Side-chain edits in an antibody Fv against a winged helix DNA-binding protein

The site considered here, on a winged helix DNA-binding protein from Actinomycetes, mixes charged and nonpolar side chains across helices, strands and loops. A binder must cover the nonpolar surface while compensating the polar groups from which it displaces water. All effects on binding described below are estimated from modeled structures, and neither the effects nor the structures have been tested experimentally.

Target sequence: MDDKLEVAMKEAVSAVPAQPESVDWLTFARDRRDDGNTTMFMAMRSVMRLQQHMTSVLERELKEHFEMNLTDFLMLKTLQMSDDGTRLLSRVAWHLLVHATTVTIATDRLEVRGLLYRHAHPRDRRARCVTITEEGRAVVDSATEKLGGCGFGMPGLDAGTARTLVELLAPVRRTAGDLDRSH

Starting Fv sequence: VH: EVQLVESGGGLVQPGRSLRLSCTASGFNFRFYRMSWVRQAPGKGLEWVAEISLLVDGAHTEYAESVKGRFTISRDDSKSIVYLQMNSLRTEDTALYYCTRVEYHYSRRGGLIYYYMDVWGKGTTVTVSS VL: DIQMTQSPSSVSASVGDRVTITCRASQSISTYLNWYQQKPGKAPKLLIYAASSLQSGVPSRFSGSGSGTDFTLTISSLQPEDFASYFCQQDYEGTYTFGGGTKVEME

A model of the two together, with the target as the first chain:
């Protein structure tokens, strides 16, 4: 059991660049002898560090090649993945889990570029829809290909391991209410 | 636990004002439309007002019987929906429920169905001389 | 404004009975109709949305049907906890209207 924790701790730290001030996580884990809190902490830190790295890489590539940020890309991608390219703006905001102002700013930015358009729902003027354009689909296809070329900021992660990661995270996301508002 | 708790009801004279509050907990308030529904003693249900999401522009709609007198608003940072009731009349006497409005979006045909899936216990407003 | 007419206004029934409640809209509302149950002294509870879709946690003895102007709520075998008032409600074009209600009471 201690060997498995030691391996997990080492793997969690290995994604961090070596620095003179690096913490010896193997010693840290052994010294705590925690009932599982150390493992949960390292899992949380690993996800947070990977997210920070991914965001840095993805934002750089999107800015350099497409003049957009990650929110812009994810908005277009969310619309592309829908059956008819249309979503309630509220549903897009839910998928992105960002503040309403962030969604509004991104929508304005993308609409000016002709990549999506906003319209009232035909039966409820208090609901707004967004629809991806053909130009928007072309941009998101090119961006997806470019980002795929850098592994979406997860270098060394193959498709099989990526599938396992999606499966491992799904129960946690579902319990957090992140996966199911599909009515 | 998903919960809606109304407050601010009371006894007031005609022509006066009251502000109702509804505090939400146990769910991500900013993603839900909110409504007020009232029920006069021994009577049926009457919808009063609704406010949409901030991301949709926080649009409001009112029943004809209260238009111009009542104002619905929301504060997503506090998870509170308000009903400001001005120029109260005796026919406004009722139990006022706060409701969460959920939706179902049918991708085929782009249809939206709205329904009140969570209700508070209500707060009583009595308007009399 | 869309008016919703419920009938009957009350019904006396016994446990095990099949109970049918109707709701008529003053214009076509497609399937934009919800049903709510309200027990004495309690807040309403959603039963059915979109005319026929059963809300999570609602017993399968409840069913809804209809489209256009005529809608029906059916309780296939009345249980003791089903003695309550029932309300239909349209959600057709940005406003809501409730029916007048139907009280289901013990015979």
């Amino acid at each position: 059991m201690d060997d498995k924790l030691e391996v997990a701790m080492k793997e969690a730290v290995s994604a961090v660049p070596a620095q003179p001030e690096s913490v010896d996580w193997l010693t840290f884990a052994r010294d705590r002898r925690d009932d599982g809190n150390t493992t949960m902490f390292m899992a949380m830190r690993s996800v947070m560090r990977l997210q920070q790295h991914m965001t840095s890489v993805l934002e750089r590539e999107l800015k350099e090649h497409f003049e957009m940020n990650l929110t812009d890309f994810l908005m277009l991608k969310t619309l592309q993945m829908s059956d008819d390219g249309t979503r309630l703006l509220s549903r897009v905001a839910w998928h992105l889990l960002v503040h309403a102002t962030t969604v509004t700013i991104a929508t304005d930015r993308l609409e000016v570029r002709g990549l999506l358009y906003r319209h009232a729902h035909p039966r409820d003027r208090r609901a707004r829809c967004v629809t991806i354009t053909e130009e928007g689909r072309a941009v998101v296809d090119s961006a997806t290909e470019k980002l795929g070329g850098c592994g979406f900021g997860m270098p060394g992660l193959d498709a099989g391991t990526a599938r396992t990661l999606v499966e491992l995270l799904a129960p946690v996301r579902r319990t957090a209410g992140d996966l199911d508002r599909s009515h | 636990e998903v919960q809606l708790v109304e407050s601010g009801g009371g006894l007031v004279q005609p022509g006066r004002s009251l502000r109702l509050s509804c505090t939400a907990s146990g769910f991500n308030f900013r993603f839900y439309r909110m409504s007020w529904v009232r029920q006069a003693p021994g009577k049926g249900l009457e919808w009063v007002a609704e406010i949409s999401l901030l991301v949709d522009g926080a649009h409001t709609e009112y029943a004809e019987s209260v238009k111009g007198r009542f104002t619905i608003s929301r504060d997503d940072s506090k998870s509170i929906v308000y009903l400001q009731m001005n120029s109260l009349r005796t026919e406004d006497t009722a139990l006022y429920y706060c409701t969460r409005v959920e939706y179902h979006y049918s991708r085929r045909g782009g249809l939206i169905y709205y329904y009140m899936d969570v209700w508070g216990k209500g707060t009583t407003v009595t308007v009399s001389s | 404004d869309i008016q919703m007419t419920q009938s009957p206004s009350s019904v006396s029934a016994s446990v095990g009975d099949r109970v049918t409640i109707t709701c008529r809209a003053s214009q076509s509302i497609s399937t934009y109709l919800n049903w709510y149950q309200q027990k004495p002294g309690k807040a309403p509870k959603l039963l059915i949305y979109a005319a026929s879709s059963l809300q999570s946690g609602v017993p399968s003895r409840f069913s809804g049907s209809g489209s256009g102007t005529d809608f029906t709520l059916t309780i296939s075998s009345l249980q003791p906890e089903d003695f309550a008032s029932y309300f239909c409600q349209q959600d057709y074009e940005g406003t809501y209207t409730f029916g007048g209600g139907t009280k289901v009471e013990m015979e």

Binder residues are marked HC (heavy chain) or LC (light chain) and numbered sequentially along each chain. Each design is made from, and compared with, the best variant so far, called the template. The first template is the starting Fv, which has no reliably modeled position on the target.

The binder is altered by HC R30->I in CDR-H1 and LC E93->D in CDR-L3. Its predicted grip on the target is thereby loosened. Neither this design nor the template docks convincingly, so contacts cannot explain the difference.

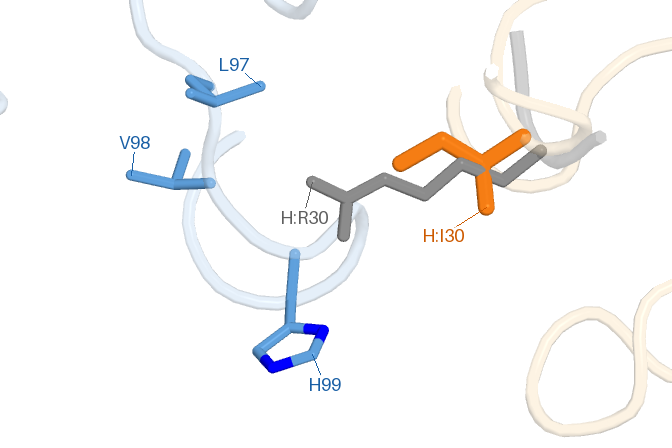
HC R30->I with target L97, V98 and H99, showing the old side chain in gray, the new one in orange and target residues in blue. These views use one predicted model apiece and draw its polar contacts as dashes; the text follows the consensus of the predictions, so the two can differ.

In the presence of HC D56->G, modeled binding appears diminished. The edit removes a carboxylate from CDR-H2 and allows more backbone freedom, but the complex remains too uncertain to show whether either matters.

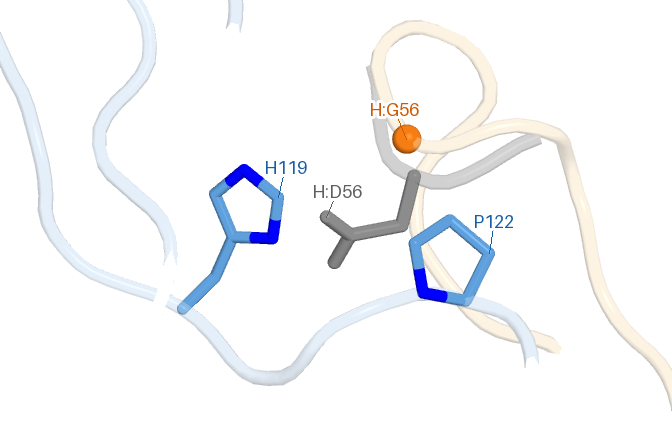
HC D56->G with target H119 and P122, the old binder superposed on the new pose.

Following HC R33->G, the binder is predicted to bind more weakly. CDR-H1 loses a long, positively charged side chain, again with no dependable binding geometry from which to infer a cause.

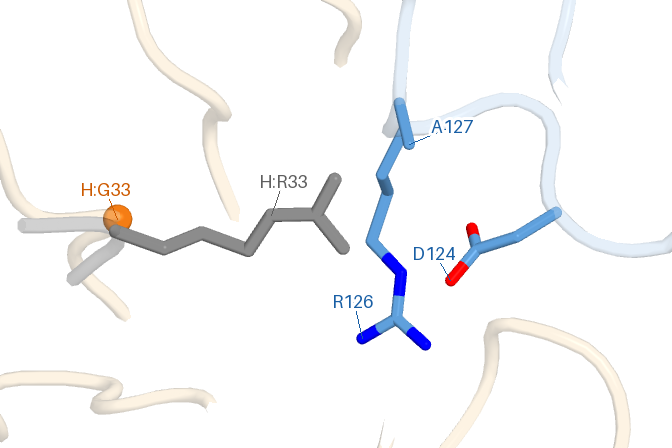
HC R33->G with target D124, R126 and A127.

HC Y105->E renders the binder far more potent in predicted binding. Whereas the tyrosine has no assignable partners, the Fv now adopts a defined pose. The CDR-H3 glutamate lies against target strand residues R87 and L88, forming a salt bridge with the former and a hydrogen bond to the backbone of the latter. A carboxylate that serves both partners plausibly anchors the loop. This design becomes the template.

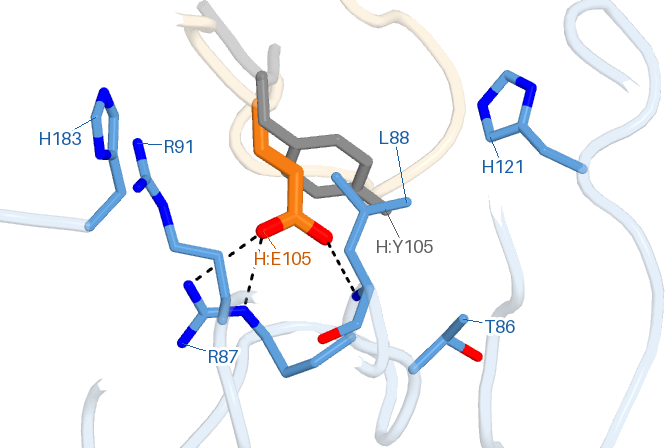
HC Y105->E with target T86, R87, L88 and R91.

The binder is altered by HC L54->I and HC I112->Y, and its computed grip is greatly loosened. In the template, HC L54 in CDR-H2 only grazes target A100, while HC I112 in CDR-H3 rests against target L88 and H121. The new design loses its defined pose. Crowding by the aromatic ring is possible, but the two edits cannot be separated.

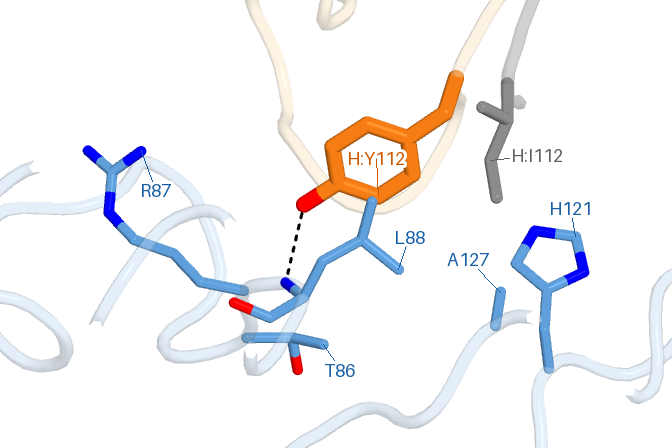
HC I112->Y with target L88, H121 and A127.

With HC D56->T present, predicted binding is sharply diminished. The aspartate only brushes target L89, S90 and R126 through R128, yet the threonine design cannot be placed reliably. Such light contacts do not explain the loss, although a negative charge near two arginines may be useful, which would also fit the glycine result.

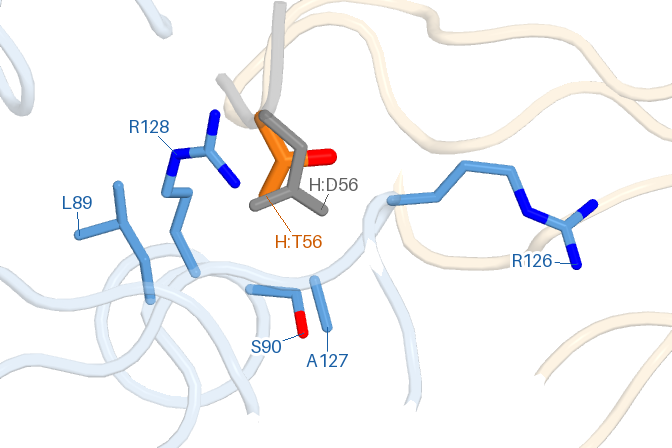
HC D56->T with target L89, S90, R126, A127 and R128.

Following HC R30->S, the binder is expected to bind more weakly. The arginine donates a hydrogen bond to the backbone of target V98, whereas serine, presumably too short, finds no steady partner. Neighboring HC F31 and HC Y32 also lose contacts with target R181, suggesting that the effect spreads along CDR-H1.

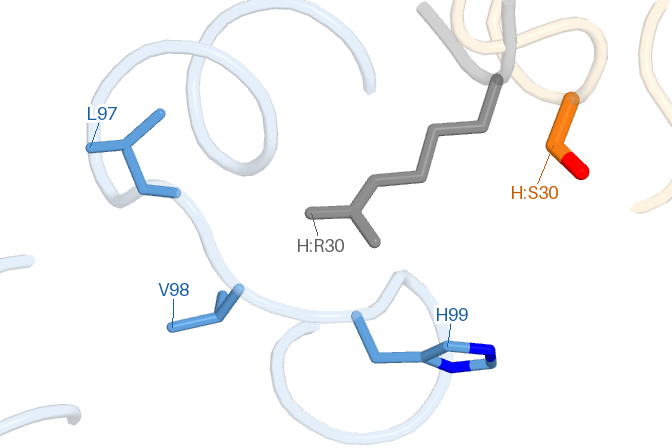
HC R30->S with target L97, V98 and H99.

HC R33->Y renders the modeled binder less potent. The arginine forms a salt bridge with target D124 and a hydrogen bond to the backbone of target R126, despite lying near that residue's positive charge. Tyrosine rests against R126 and relieves the repulsion but makes neither polar bond, apparently a poor exchange.

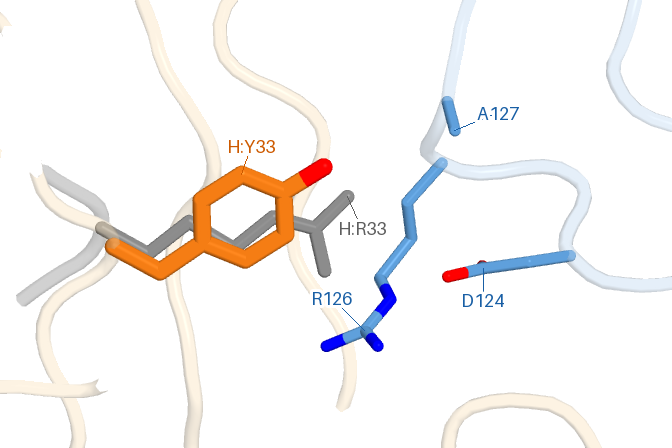
HC R33->Y with target D124, R126 and A127.

The binder is altered by HC E50->W in CDR-H2. Its predicted grip is thereby much loosened. A salt bridge with target R126 gives way to contact between the indole and that arginine. HC E61 takes up a salt bridge with R126, but HC R33 and LC G94 lose their hydrogen bonds to it, so the bulky ring probably disturbs a wider polar network.

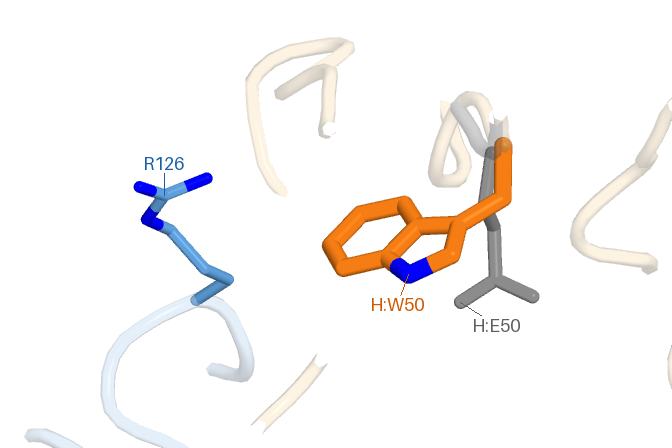
HC E50->W with target R126.

In the presence of HC Y32->D in CDR-H1, computed binding appears essentially unaffected. The tyrosine lies against target R181, and aspartate forms a salt bridge with it instead. That gain may be offset because HC F31 loses its backbone hydrogen bond to R181 and the like charge of HC R100 now sits nearby. The template keeps its tyrosine.

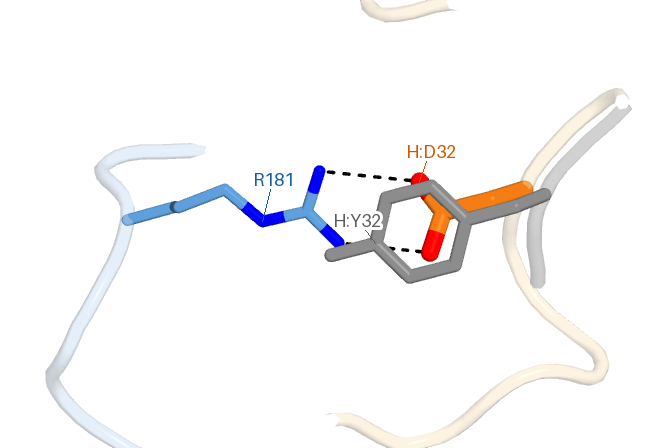
HC Y32->D with target R181.

Following HC S52->Y and HC L54->I, both in CDR-H2, the binder is predicted to bind far more weakly. The original residues lightly touch target R126 and A100, respectively, and the edited Fv has no trustworthy placement. Tyrosine may not fit beside R126, but HC L54->I also occurs in the earlier pair that loses its pose and could be responsible.

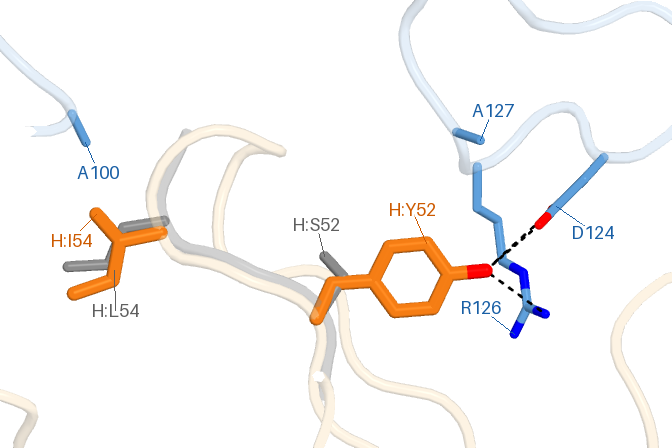
HC S52->Y and HC L54->I with target A100, D124, R126 and A127.

Together, HC D56->W and HC I112->Q render the binder much less potent in the model. One replaces a small acid near target R126 and R128 with a large ring, and the other puts an amide where isoleucine meets target L88 and H121. No reliable pose remains, and either edit could account for this.

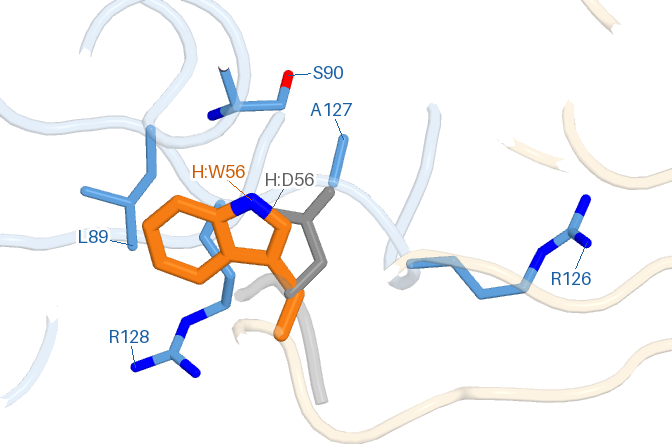
HC D56->W with target L89, S90, R126 and R128, the variant superposed on the template's pose.

The binder is altered by HC L53->P in CDR-H2, and its expected grip is loosened. Both side chains contact target S90, but the surrounding hydrogen bonds rearrange. HC D56 gains one to S90, HC Y103 loses its own, and HC R33 releases the backbone of target R126. The constrained proline backbone may shift the loop unfavorably.

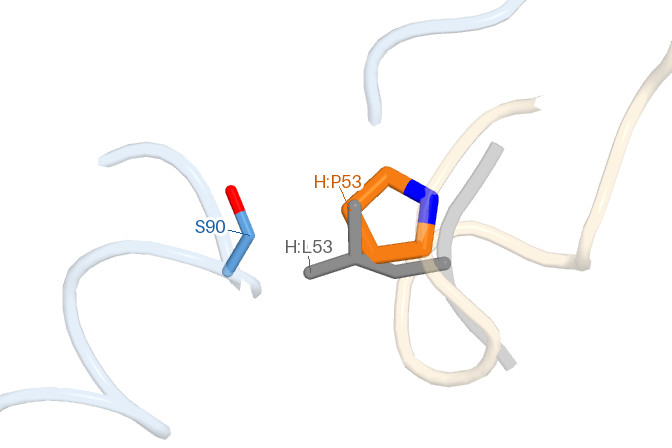
HC L53->P with target S90.

In the presence of HC I112->A, modeled binding appears enhanced. Isoleucine lies against target L88 and H121, whereas alanine scarcely reaches L88. However, HC L111 now settles against H121, and HC R33 and HC S52 against target R126. The smaller side chain may let neighboring residues seat better, outweighing losses that include a salt bridge between HC R107 and target D83. This design becomes the template.

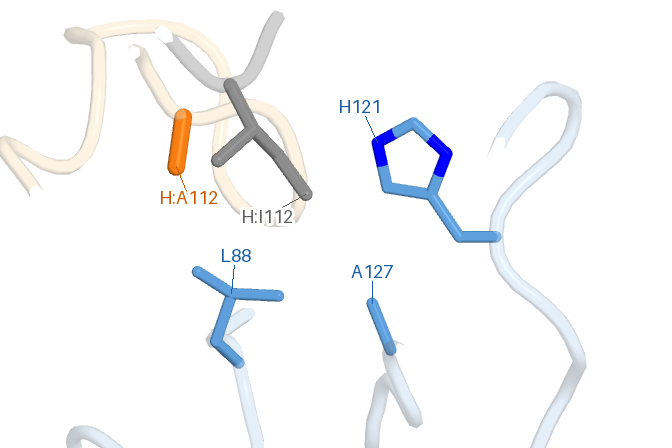
HC I112->A with target L88, H121 and A127.

Following HC R33->K, predicted binding is far weaker. In this template the arginine pairs with target D124 and lies against target R126, but with lysine the Fv has no dependable pose. Since the charge is retained, the reach and flat, hydrogen-bonding guanidinium group of arginine seem to matter, consistent with the glycine and tyrosine designs.

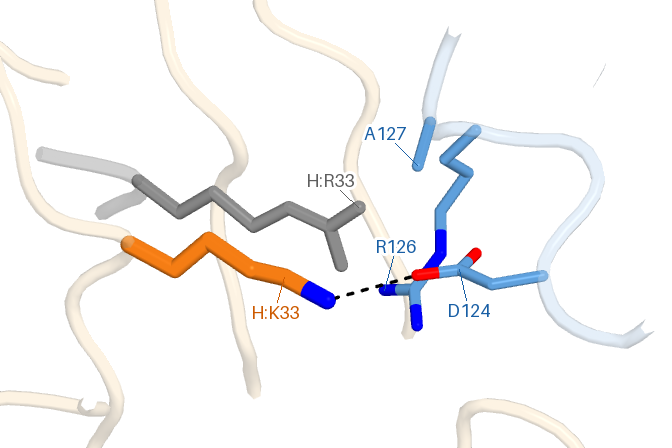
HC R33->K with target D124, R126 and A127.

HC Y103->E and HC G109->R, both in CDR-H3, render the binder more potent in predicted binding. The glutamate gives up the tyrosine's packing against target R91 and R181 but forms a salt bridge with R91, while keeping the contact with target L88 and the hydrogen bonds to target S90 and R91. The new arginine only skims target D84 and T86, and the glycine's backbone hydrogen bond to D84 is lost, as is that from HC G110 to target H121. The salt bridge is a plausible source of the gain, although neither edit is tested alone. Both are carried forward.

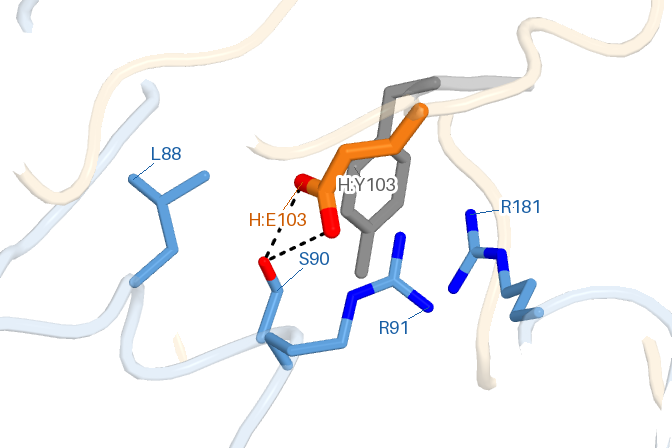
HC Y103->E with target L88, S90, R91 and R181.

The best design overall carries HC Y103->E, HC Y105->E, HC G109->R and HC I112->A. It is predicted to bind far better than the starting Fv, with an interface modeled at moderate confidence.

Final Fv sequence: VH: EVQLVESGGGLVQPGRSLRLSCTASGFNFRFYRMSWVRQAPGKGLEWVAEISLLVDGAHTEYAESVKGRFTISRDDSKSIVYLQMNSLRTEDTALYYCTRVEEHESRRRGLAYYYMDVWGKGTTVTVSS VL: DIQMTQSPSSVSASVGDRVTITCRASQSISTYLNWYQQKPGKAPKLLIYAASSLQSGVPSRFSGSGSGTDFTLTISSLQPEDFASYFCQQDYEGTYTFGGGTKVEME

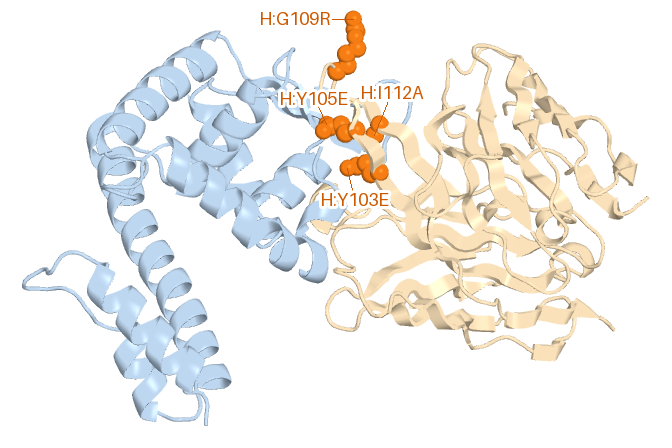
The whole final complex, with the target in pale blue, the binder in pale orange and side chains that differ from the start as orange spheres.

The predictions favor carboxylates placed against the target's arginines. HC E105 pairs with target R87, HC E103 with target R91, HC E50 with target R126, HC E61 with target R125 and HC E102 with target R181. Single edits support HC E105 and HC E50 most directly, while the result at HC position 32 suggests that an added salt bridge need not help. Arginine is preferred at HC position 33, facing target D124, and at HC position 30, reaching the backbone of target V98.

Nonpolar contact in the model comes from HC F31 against target A93, W94 and L97, HC V55 against target L89, A93, A100 and V103, and HC L111 against target H121 and P122. The backbones of LC Y92 and LC G94 hold the target loop around R123. None of these binder positions is varied here. Among those that are, the predictions favor a small side chain at HC position 112 and aspartate at HC position 56. They disfavor tryptophan at HC position 50, proline at HC position 53, the paired edits that bring aromatic bulk to HC positions 52, 56 or 112, and replacement of HC R33, even by lysine.